Target, an iron-sulfur cluster assembly accessory protein from Arachidicoccus (possibly a single domain): MDLIEVTPAAQAKIEALRAAAAEQGNPYLRLGARGGGCGVAVTYYLGFDKAEATDQVFSVAGIDCIINKGQLMQLQGIRLDYLETDSEQGFQFIPAAVS

Starting antibody Fv: VH: QVQLQQSGAEVMKPGASVKISCKGTGYKFTDYYMEWVKQRPGHGLERIGEIFPLLGLVNYNEKFRGKATFTADKSSKTAYMQLSSLTSEDSAVYYCARGNALSDSMEYWGQGTSVTVSS VL: DVLMTQTPLSLPVSLGDQASISCRSSQSLLDDDGNNRLEWYLQKPGQSPKLLIYKASIRASGVPDRFSGSGSGTDFTLKISRVEAEDLGVYYCFQDRLAPSTFGGGTKLEIK

Backbone model:
């Protein structure tokens, strides 16, 4: 059971971007979360980065990922997808199913 | 009060495996990473890696990947490090230490476990 | 890996002297929050290491105020204002900025 889920669409897009990022010294996909306090919505983000000492390193779907240890519980169970339509393109974070 | 109690000294043959334990009491065991540190005479301190017991997540220093394996048993509040394929290079004192999510600051340390590999 | 270089390797002192130990890193230890991710540890003979200083300058609980840390970026210093017998041992700096976290080679504080 993986810490996060990555859809095939997201996997394909990340793999298309990985080589250039690694060449620039950023071999890991960082996943992050901000907010979530009273009155503040959780904002998810991603980017290629270096591993910091405060990161958890893991692999999913062949992608080497990092999450700051302090954000692990906010990101556990997130599904990362990629949407590509005629009018928009982007990664989407789908939170774990919670009632 | 926080205490980290390690298993006793081990004398091992080359090629064997050894498993060192570290029991953490006086705090919520699953809330903190457990760090593992190696000290060879004349070589100072080397960080081996860490485990997050709640989720079983591990980070290894790449130098020790394949040599060290971390596990944890939440019910007994005990972290383990197994060293495989022992050589004389593995003869050292091994420490566990408690880290935290904001830093790898090792505020609490076990007493150390001496491993001696002899033919 | 971030290389941590300590000087001197050995520091003989008389009790009551001031001691100064240097640590240099091969890369900046300043994080995005403005903290220098540098720590100091003391290992007394026959004992486990003990955290003295974190974030370059903040003393850990129970550490006497004769210990002070300073520096930023790549250059850091630990000072002991008046050395006592209990201060003898090996001092290690430790970086907690970039994976893998790494120790310096150590500085032995010993009596002349």
């Amino acid at each position: 059971m993986d810490l996060i889920e990555v859809t095939p669409a997201a996997q394909a897009k990340i793999e298309a971007l990985r080589a250039a990022a690694a060449e620039q010294g950023n071999p890991y996909l960082r996943l992050g979360a901000r907010g979530g306090g009273c009155g503040v919505a959780v904002t998810y983000y991603l980017g290629f980065d270096k591993a910091e000492a405060t990161d958890q390193v893991f692999s999913v779907a062949g992608i080497d990922c990092i999450i700051n240890k302090g954000q692990l519980m906010q990101l556990q169970g997130i599904r990362l997808d990629y949407l590509e339509t005629d009018s928009e393109q982007g990664f989407q974070f789908i939170p774990a199913a919670v009632s | 009060q926080v205490q980290l109690q390690q298993s006793g000294a081990e004398v091992m043959k080359p090629g064997a495996s050894v498993k060192i334990s570290c029991k953490g009491t006086g705090y919520k065991f699953t809330d903190y990473y457990m760090e593992w540190v190696k000290q060879r005479p004349g070589h100072g301190l080397e960080r081996i890696g860490e485990i997050f017991p709640l989720l079983g997540l591990v980070n290894y220093n790449e130098k020790f990947r394949g040599k060290a394996t971390f596990t944890a048993d939440k019910s007994s509040k005990t972290a383990y490090m197994q060293l495989s394929s022992l050589t004389s290079e593995d003869s050292a004192v091994y420490y566990c230490a408690r880290g935290n999510a904001l830093s790898d600051s090792m505020e609490y340390w076990g007493q150390g476990t001496s491993v001696t590999v002899s033919s | 890996d971030v290389l941590m270089t300590q000087t001197p390797l050995s520091l003989p002192v008389s009790l009551g002297d001031q001691a100064s130990i240097s640590c240099r890193s091969s890369q900046s230890l300043l994080d995005d929050d403005g903290n220098n991710r540098l720590e100091w540890y003391l290992q007394k003979p026959g004992q486990s290491p003990k955290l003295l200083i974190y974030k370059a300058s903040i003393r850990a609980s129970g550490v006497p105020d004769r210990f002070s840390g300073s520096g930023s970026g790549t250059d850091f210093t630990l000072k002991i204002s008046r050395v006592e017998a209990e201060d003898l041992g090996v001092y290690y700096c430790f970086q907690d900025r970039l994976a893998p976290s790494t120790f310096g080679g150590g500085t032995k504080l010993e009596i002349k």

The site centered on the target's A51 to F58 loop and strand, and on the helical residues K69, L72 and M73. Heavy-chain loops addressed Q56 and the helix, while light-chain CDR-L3 lay along A51 to A53. Numbering is sequential within each chain. Nothing was assayed, and all structures and binding effects were model predictions.

## Step 1

Heavy-chain Y to Q at position 33 and L to T at position 57 joined light-chain R to N at position 37. Y33 had hydrogen-bonded to target Q56 and packed against K69, L57 had contacted target Q56 and L72, and R37 had grazed target T54.

Predicted binding fell sharply relative to the starting design, which remained the current lead. No reliable pose emerged, so the cause could not be traced.

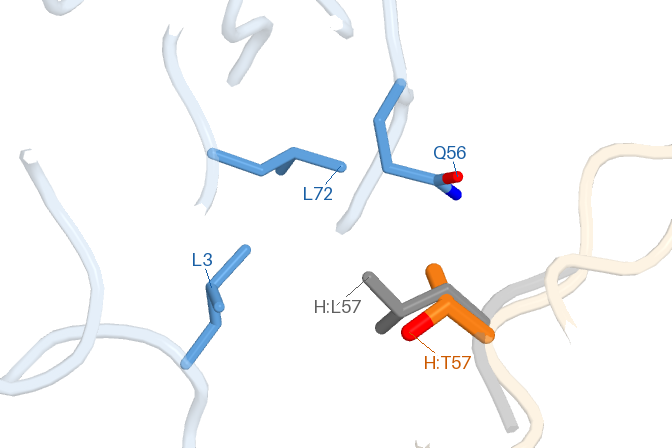
Heavy-chain L (gray) to T (orange) at position 57, overlaid on the earlier pose, near target L3, Q56 and L72 (blue). The close-ups each come from a single predicted structure, whose polar contacts are dashed; the text follows the consensus of the predictions, so the two can differ.

## Step 2

Three light-chain substitutions followed: D to Y at position 96, R to K at position 97 and L to H at position 98. R97 had formed a salt bridge with target E52 and a backbone hydrogen bond with A53; its neighbors had only brushed that loop.

With these applied, binding was expected to strengthen, and the variant became the current lead. K97 kept both bonds. Light-chain R37 gained bonds to target E52 and T54, and light-chain D32 no longer sat close to E52. A more positive environment probably suited this acidic residue.

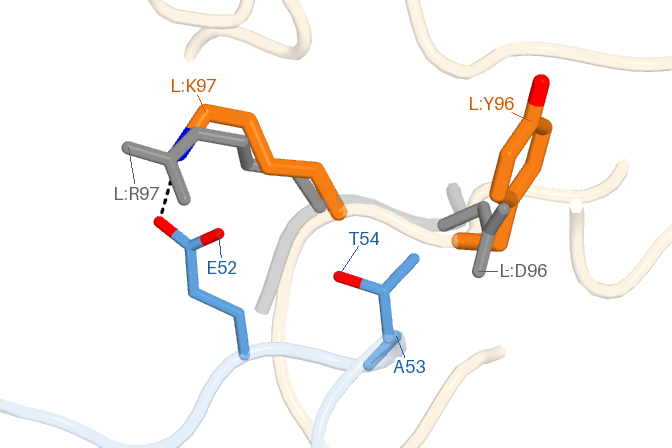
Light-chain R to K at position 97 and D to Y at position 96, beside target E52, A53 and T54.

## Step 3

The heavy chain received Y to F at position 33, V to E at position 58 and N to L at position 59. Y33 and the V58 backbone had hydrogen-bonded to target Q56, and N59 to Q56 and the backbone of D55 and V57.

The set strongly disfavored predicted binding, and no dependable pose was found. Removing hydrogen-bonding groups around target Q56 may have contributed.

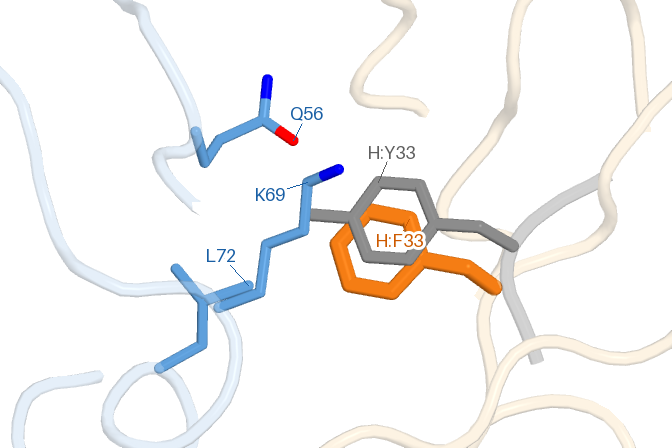
Heavy-chain Y to F at position 33, with target Q56, K69 and L72.

## Step 4

Heavy-chain Y to R at position 33 accompanied L to E at position 54 and L to I at position 57. Y33 had touched target Q56, K69 and L72; L54, target M73; and L57, target L3, Q56 and L72.

The computed direction was steeply downward. E54 and I57 preserved their contacts, and R33 still bonded to target Q56. However, R33 lost target L72 and placed positive charge beside K69, a likely repulsion.

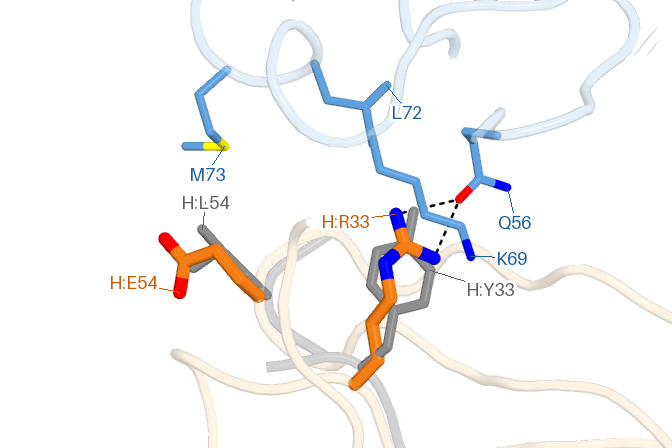
Heavy-chain Y to R at position 33 and L to E at position 54, near target Q56, K69, L72 and M73.

## Step 5

Heavy-chain F to Y at position 52 came with light-chain R to Q at position 37 and S to N at position 101. F52 had packed against target L72, R37 had bonded to target E52 and T54, and S101 had skimmed target A53.

Binding was predicted to weaken greatly. Y52 and N101 kept similar contacts, but Q37 made no stable ones, and light-chain A99 left target A51 and E52. The grip on the acidic loop had apparently loosened.

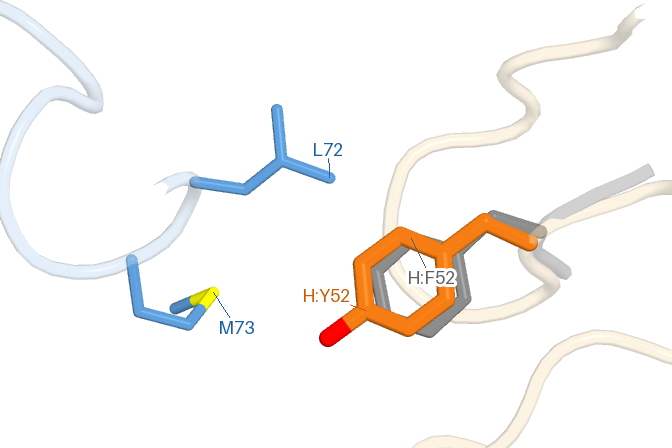
Heavy-chain F to Y at position 52, beside target L72 and M73.

## Step 6

Heavy-chain Y to W at position 33 and D to S at position 104 joined light-chain Y to F at position 96. Y33 had bridged target Q56 and the helix, D104 had paired with target K69, and Y96 had grazed target A53 and T54.

These substitutions heavily disfavored modelled binding. S104 hydrogen-bonded to target K69 and F96 packed against T54, but W33 retained only K69. Heavy-chain N59 lost its bonds to the target backbone, suggesting that the larger ring disturbed its surroundings.

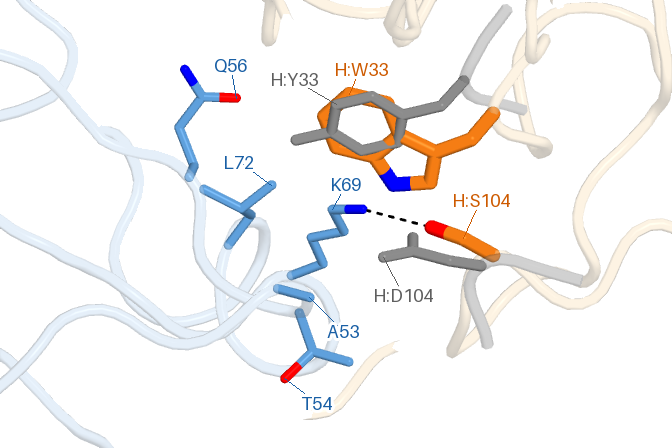
Heavy-chain Y to W at position 33 and D to S at position 104, near target T54, Q56 and K69.

## Step 7

Heavy-chain L to K at position 54 and D to L at position 104 accompanied light-chain A to I at position 99. The old residues had contacted target M73, K69, and A51 and E52, respectively.

Predicted binding moved upward, giving a new current lead. K54 still touched target M73, L104 packed against A53 and K69, and I99 extended its reach to A53. Added nonpolar contact plausibly outweighed the lost salt bridge, particularly since heavy-chain E50 still paired with target K69.

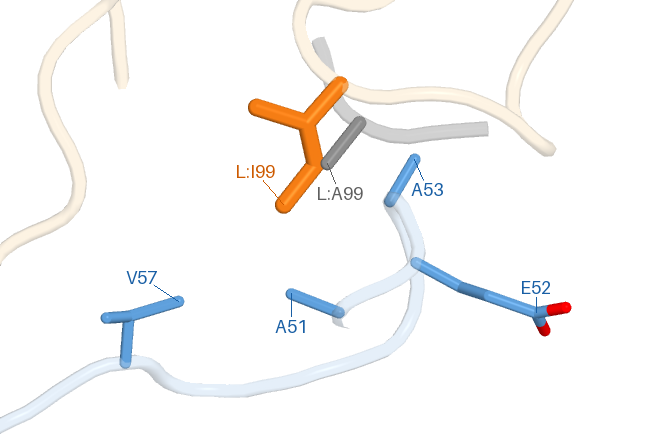
Light-chain A to I at position 99, against target A51, E52 and A53.

## Step 8

Heavy-chain L to Y at position 55 and G to L at position 99 joined light-chain Y to D at position 96, a reversion. L55 had touched target Q76, G99 nothing consistently, and Y96 target T54.

Binding was expected to strengthen, and this variant became the current lead. Y55 spread across target M1, D2, L3, L72 and Q76 and hydrogen-bonded to Q76, as did heavy-chain K54. L99 and D96 made only glancing contacts. The ring's broad coverage seemed the likeliest explanation, although it was not tested alone.

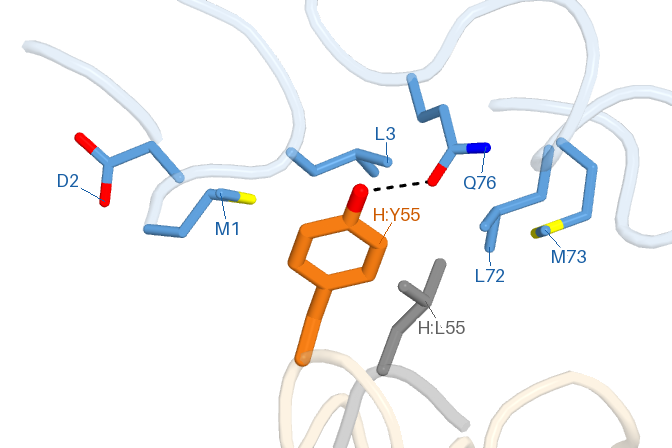
Heavy-chain L to Y at position 55, among target M1, D2, L3, L72 and Q76.

## Step 9

The heavy-chain substitutions were D to Q at position 31, K to R at position 54 and Y to S at position 55. D31 had rested against target M73, while K54 and Y55 had bonded to target Q76.

The combination disfavored predicted binding. Q31 only brushed target M73, R54 packed against it, and S55 scarcely reached Q76. Serine was presumably too small to cover the target's N-terminus.

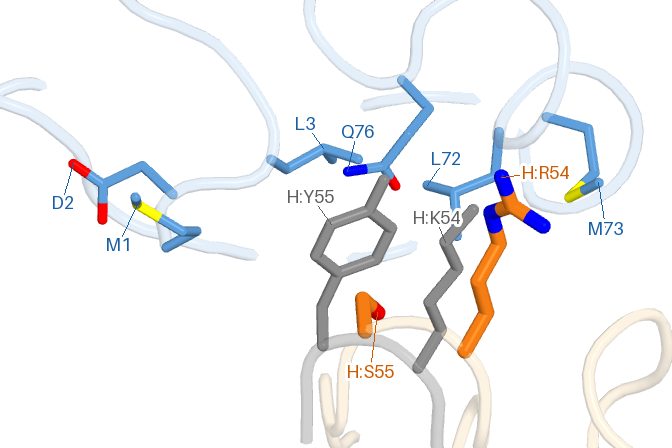
Heavy-chain Y to S at position 55 and K to R at position 54, near target M1, L3, M73 and Q76.

## Step 10

Heavy-chain E to D at position 50 came with Y to W at position 55 and L to F at position 104. E50 had paired with target K69, Y55 had covered the target's N-terminus, L72 and Q76, and L104 had touched target T54 and K69.

The computed direction was downward. D50 kept the salt bridge, and F104 exchanged target T54 for G70. W55 contacted target L3, M73 and Q76 without the hydrogen bond, suggesting that aromatic bulk alone could not replace tyrosine.

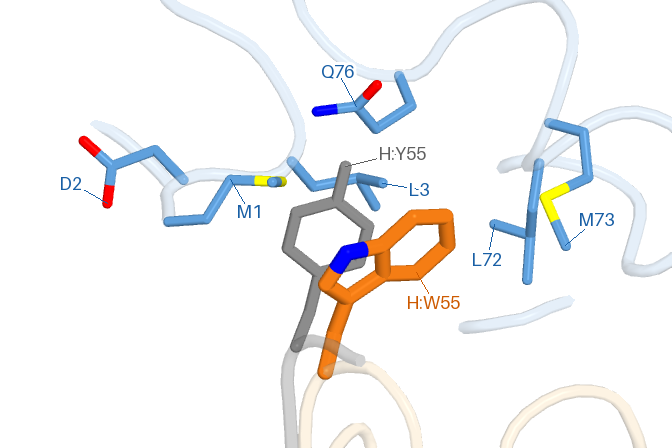
Heavy-chain Y to W at position 55, near target L3, M73 and Q76.

## Step 11

Heavy-chain Y to L at position 55, L to D at position 104 and light-chain K to R at position 97 restored starting residues. Y55 had spanned the target's N-terminal patch, L104 had met target T54 and K69, and K97 had bonded to target E52 and A53.

Binding was predicted to weaken. L55 reached only target M1 and Q76, D104 formed no salt bridge, and R97 lost the bond to target A53. Each loss could have contributed.

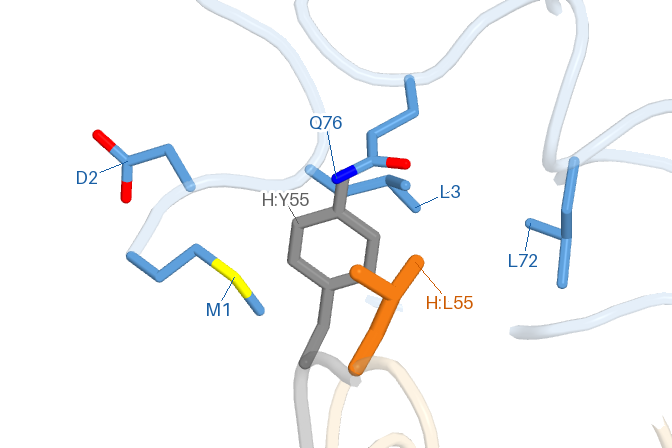
Heavy-chain Y to L at position 55, near target M1, L3 and Q76.

## Step 12

The heavy chain received Y to S at position 33, F to L at position 52 and L to F at position 104. Y33 had engaged target Q56, K69 and L72; F52, target L72 and M73; and L104, target T54 and K69.

Together they strongly disfavored modelled binding. F104 met target K69 and G70, but S33 and L52 hardly reached the target. Removing both rings probably hollowed out the interface's center.

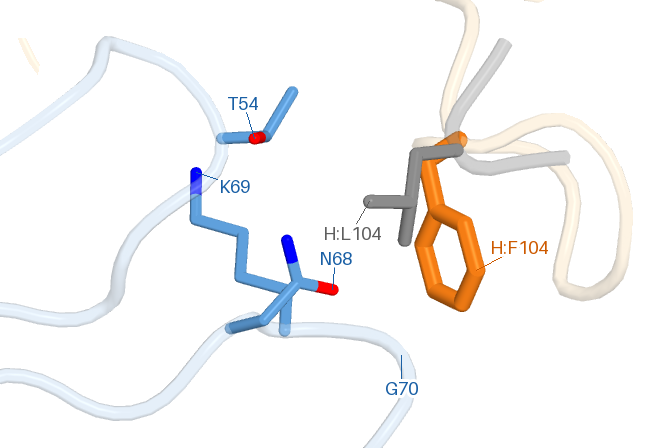
Heavy-chain L to F at position 104, near target T54, K69 and G70.

## Step 13

Heavy-chain Y to W at position 33 joined N to E at position 59 and L to T at position 104. Y33 and N59 had hydrogen-bonded to the target strand around Q56, and L104 had contacted target T54 and K69.

Predicted binding dropped steeply. W33 kept the packing but not the hydrogen bond, E59 only skimmed the strand, and T104 lost target T54. Packing evidently could not compensate for the combined losses.

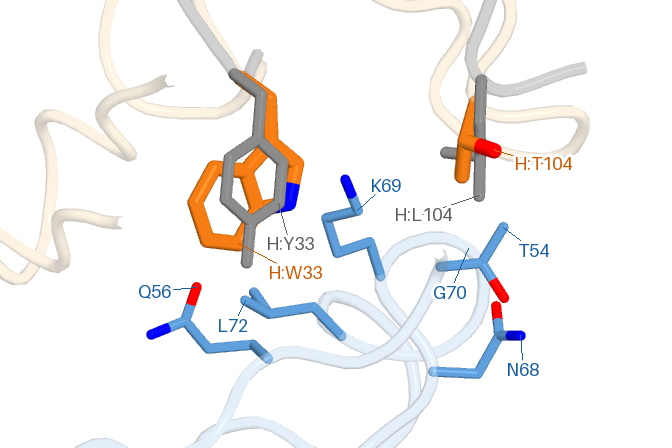
Heavy-chain Y to W at position 33 and L to T at position 104, near target T54, Q56, K69 and L72.

## Step 14

The heavy-chain substitutions were Y to V at position 55, L to Q at position 57 and V to T at position 58. Y55 had covered the target's N-terminal patch, and the other two had contacted target Q56.

Binding was expected to weaken. Q57 and T58 preserved their contacts, whereas V55 retained only packing with target Q76, again implicating the missing tyrosine.

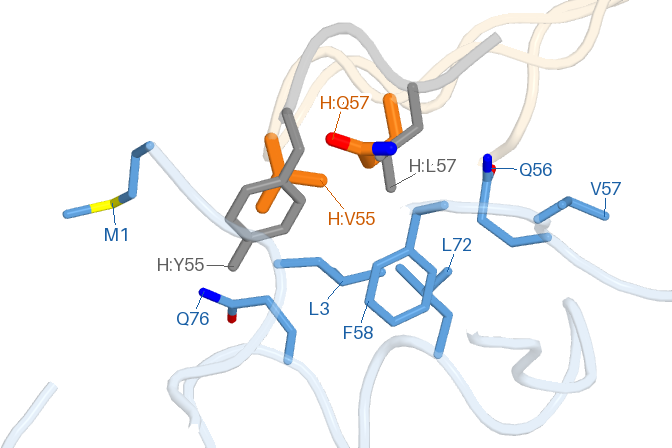
Heavy-chain Y to V at position 55 and L to Q at position 57, near target M1, L3, Q56 and Q76.

## Step 15

Heavy-chain K to L at position 54 and V to T at position 58 accompanied light-chain H to L at position 98. K54 had bonded to target Q76, the V58 backbone to target Q56, and H98 had grazed target A53.

The predicted influence was roughly neutral, and the current lead stayed. L54 packed against target M73, perhaps offsetting the lost bond, while the other contacts persisted.

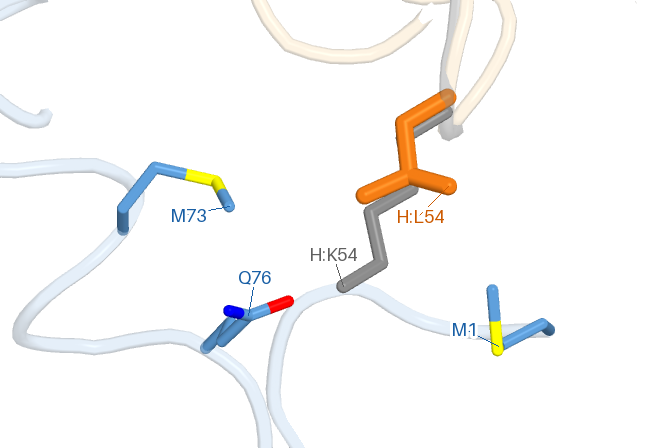
Heavy-chain K to L at position 54, near target M73 and Q76.

## Step 16

Heavy-chain Y to L at position 33 and F to V at position 52 joined light-chain R to T at position 37. The rings had covered target Q56, K69, L72 and M73 between them, and R37 had touched target T54.

The computed direction was sharply downward. L33 lost target Q56, V52 traded M73 for Q56, and T37 had no lasting contact. Smaller aliphatic groups seemed poor replacements for the rings.

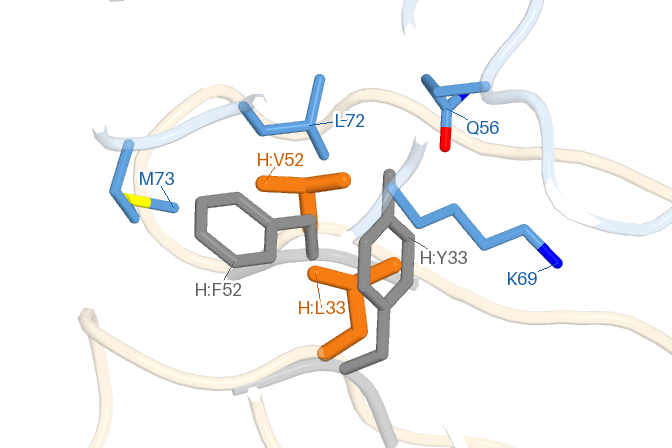
Heavy-chain Y to L at position 33 and F to V at position 52, with target Q56, K69, L72 and M73.

## Step 17

Heavy-chain Y to S at position 33 and V to G at position 58 came with light-chain D to Q at position 96. Y33 and V58 had both bonded to target Q56, and D96 had brushed target A53 and T54.

Binding was predicted to weaken greatly. Q96 packed against target T54, and heavy-chain E35 gained a salt bridge with target K69. Both bonds to Q56 vanished, however, probably because serine was too short and glycine loosened the backbone.

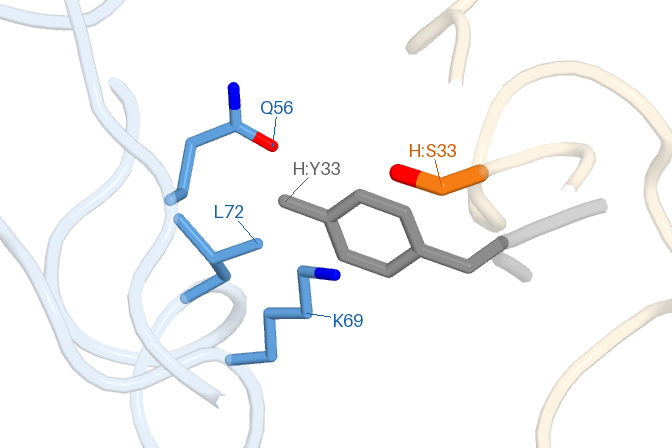
Heavy-chain Y to S at position 33, near target Q56, K69 and L72.

## Step 18

Heavy-chain E to D at position 50 accompanied V to L at position 58 and N to L at position 59. E50 had paired with target K69, V58 had bonded to target Q56, and N59 to target D55, Q56 and V57.

The set had little influence on predicted binding and was not carried forward. D50 kept the salt bridge and L58 the backbone bond. L59 replaced its predecessor's hydrogen bonds with packing against target V57, so those bonds appeared dispensable here.

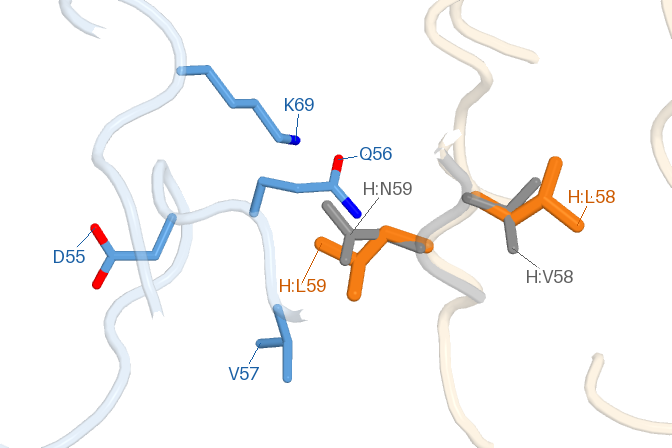
Heavy-chain N to L at position 59 and V to L at position 58, beside target D55, Q56 and V57.

## The resulting design

The best design came from step 8: VH: QVQLQQSGAEVMKPGASVKISCKGTGYKFTDYYMEWVKQRPGHGLERIGEIFPKYGLVNYNEKFRGKATFTADKSSKTAYMQLSSLTSEDSAVYYCARLNALSLSMEYWGQGTSVTVSS VL: DVLMTQTPLSLPVSLGDQASISCRSSQSLLDDDGNNRLEWYLQKPGQSPKLLIYKASIRASGVPDRFSGSGSGTDFTLKISRVEAEDLGVYYCFQDKHIPSTFGGGTKLEIK

It carried new heavy-chain K54, Y55, L99 and L104, and light-chain K97, H98 and I99. Its predicted binding far exceeded that of the start, and its interface was modelled with confidence.

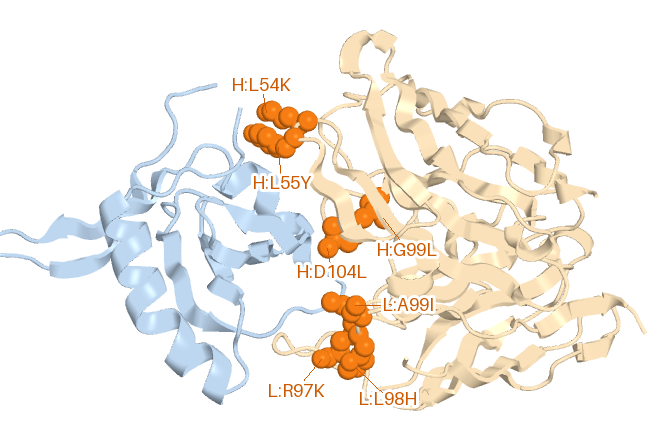
The final complex, with the target pale blue, the binder pale orange and side chains differing from the start as orange spheres.

Although substitutions were always grouped, the predictions favored two heavy-chain tyrosines, each combining packing with a hydrogen bond. Y33 linked target Q56 to K69 and L72, and every variant replacing it fared far worse. Y55 covered the target's N-terminus and bonded to Q76, and every later variant replacing it fared worse.

Around them, the predictions favored heavy-chain F52 against target L72 and M73, an acid at heavy-chain position 50 for target K69, and leucine at heavy-chain position 104. On the light chain, they favored K97 opposite target E52, R37 beside target T54, and nonpolar I99 along the loop. Heavy-chain positions 54, 58 and 59 allowed some variety, with the backbone bond from position 58 intact. The predictions argued against shrinking the central rings, exchanging either tyrosine for tryptophan, or placing positive charge beside target K69.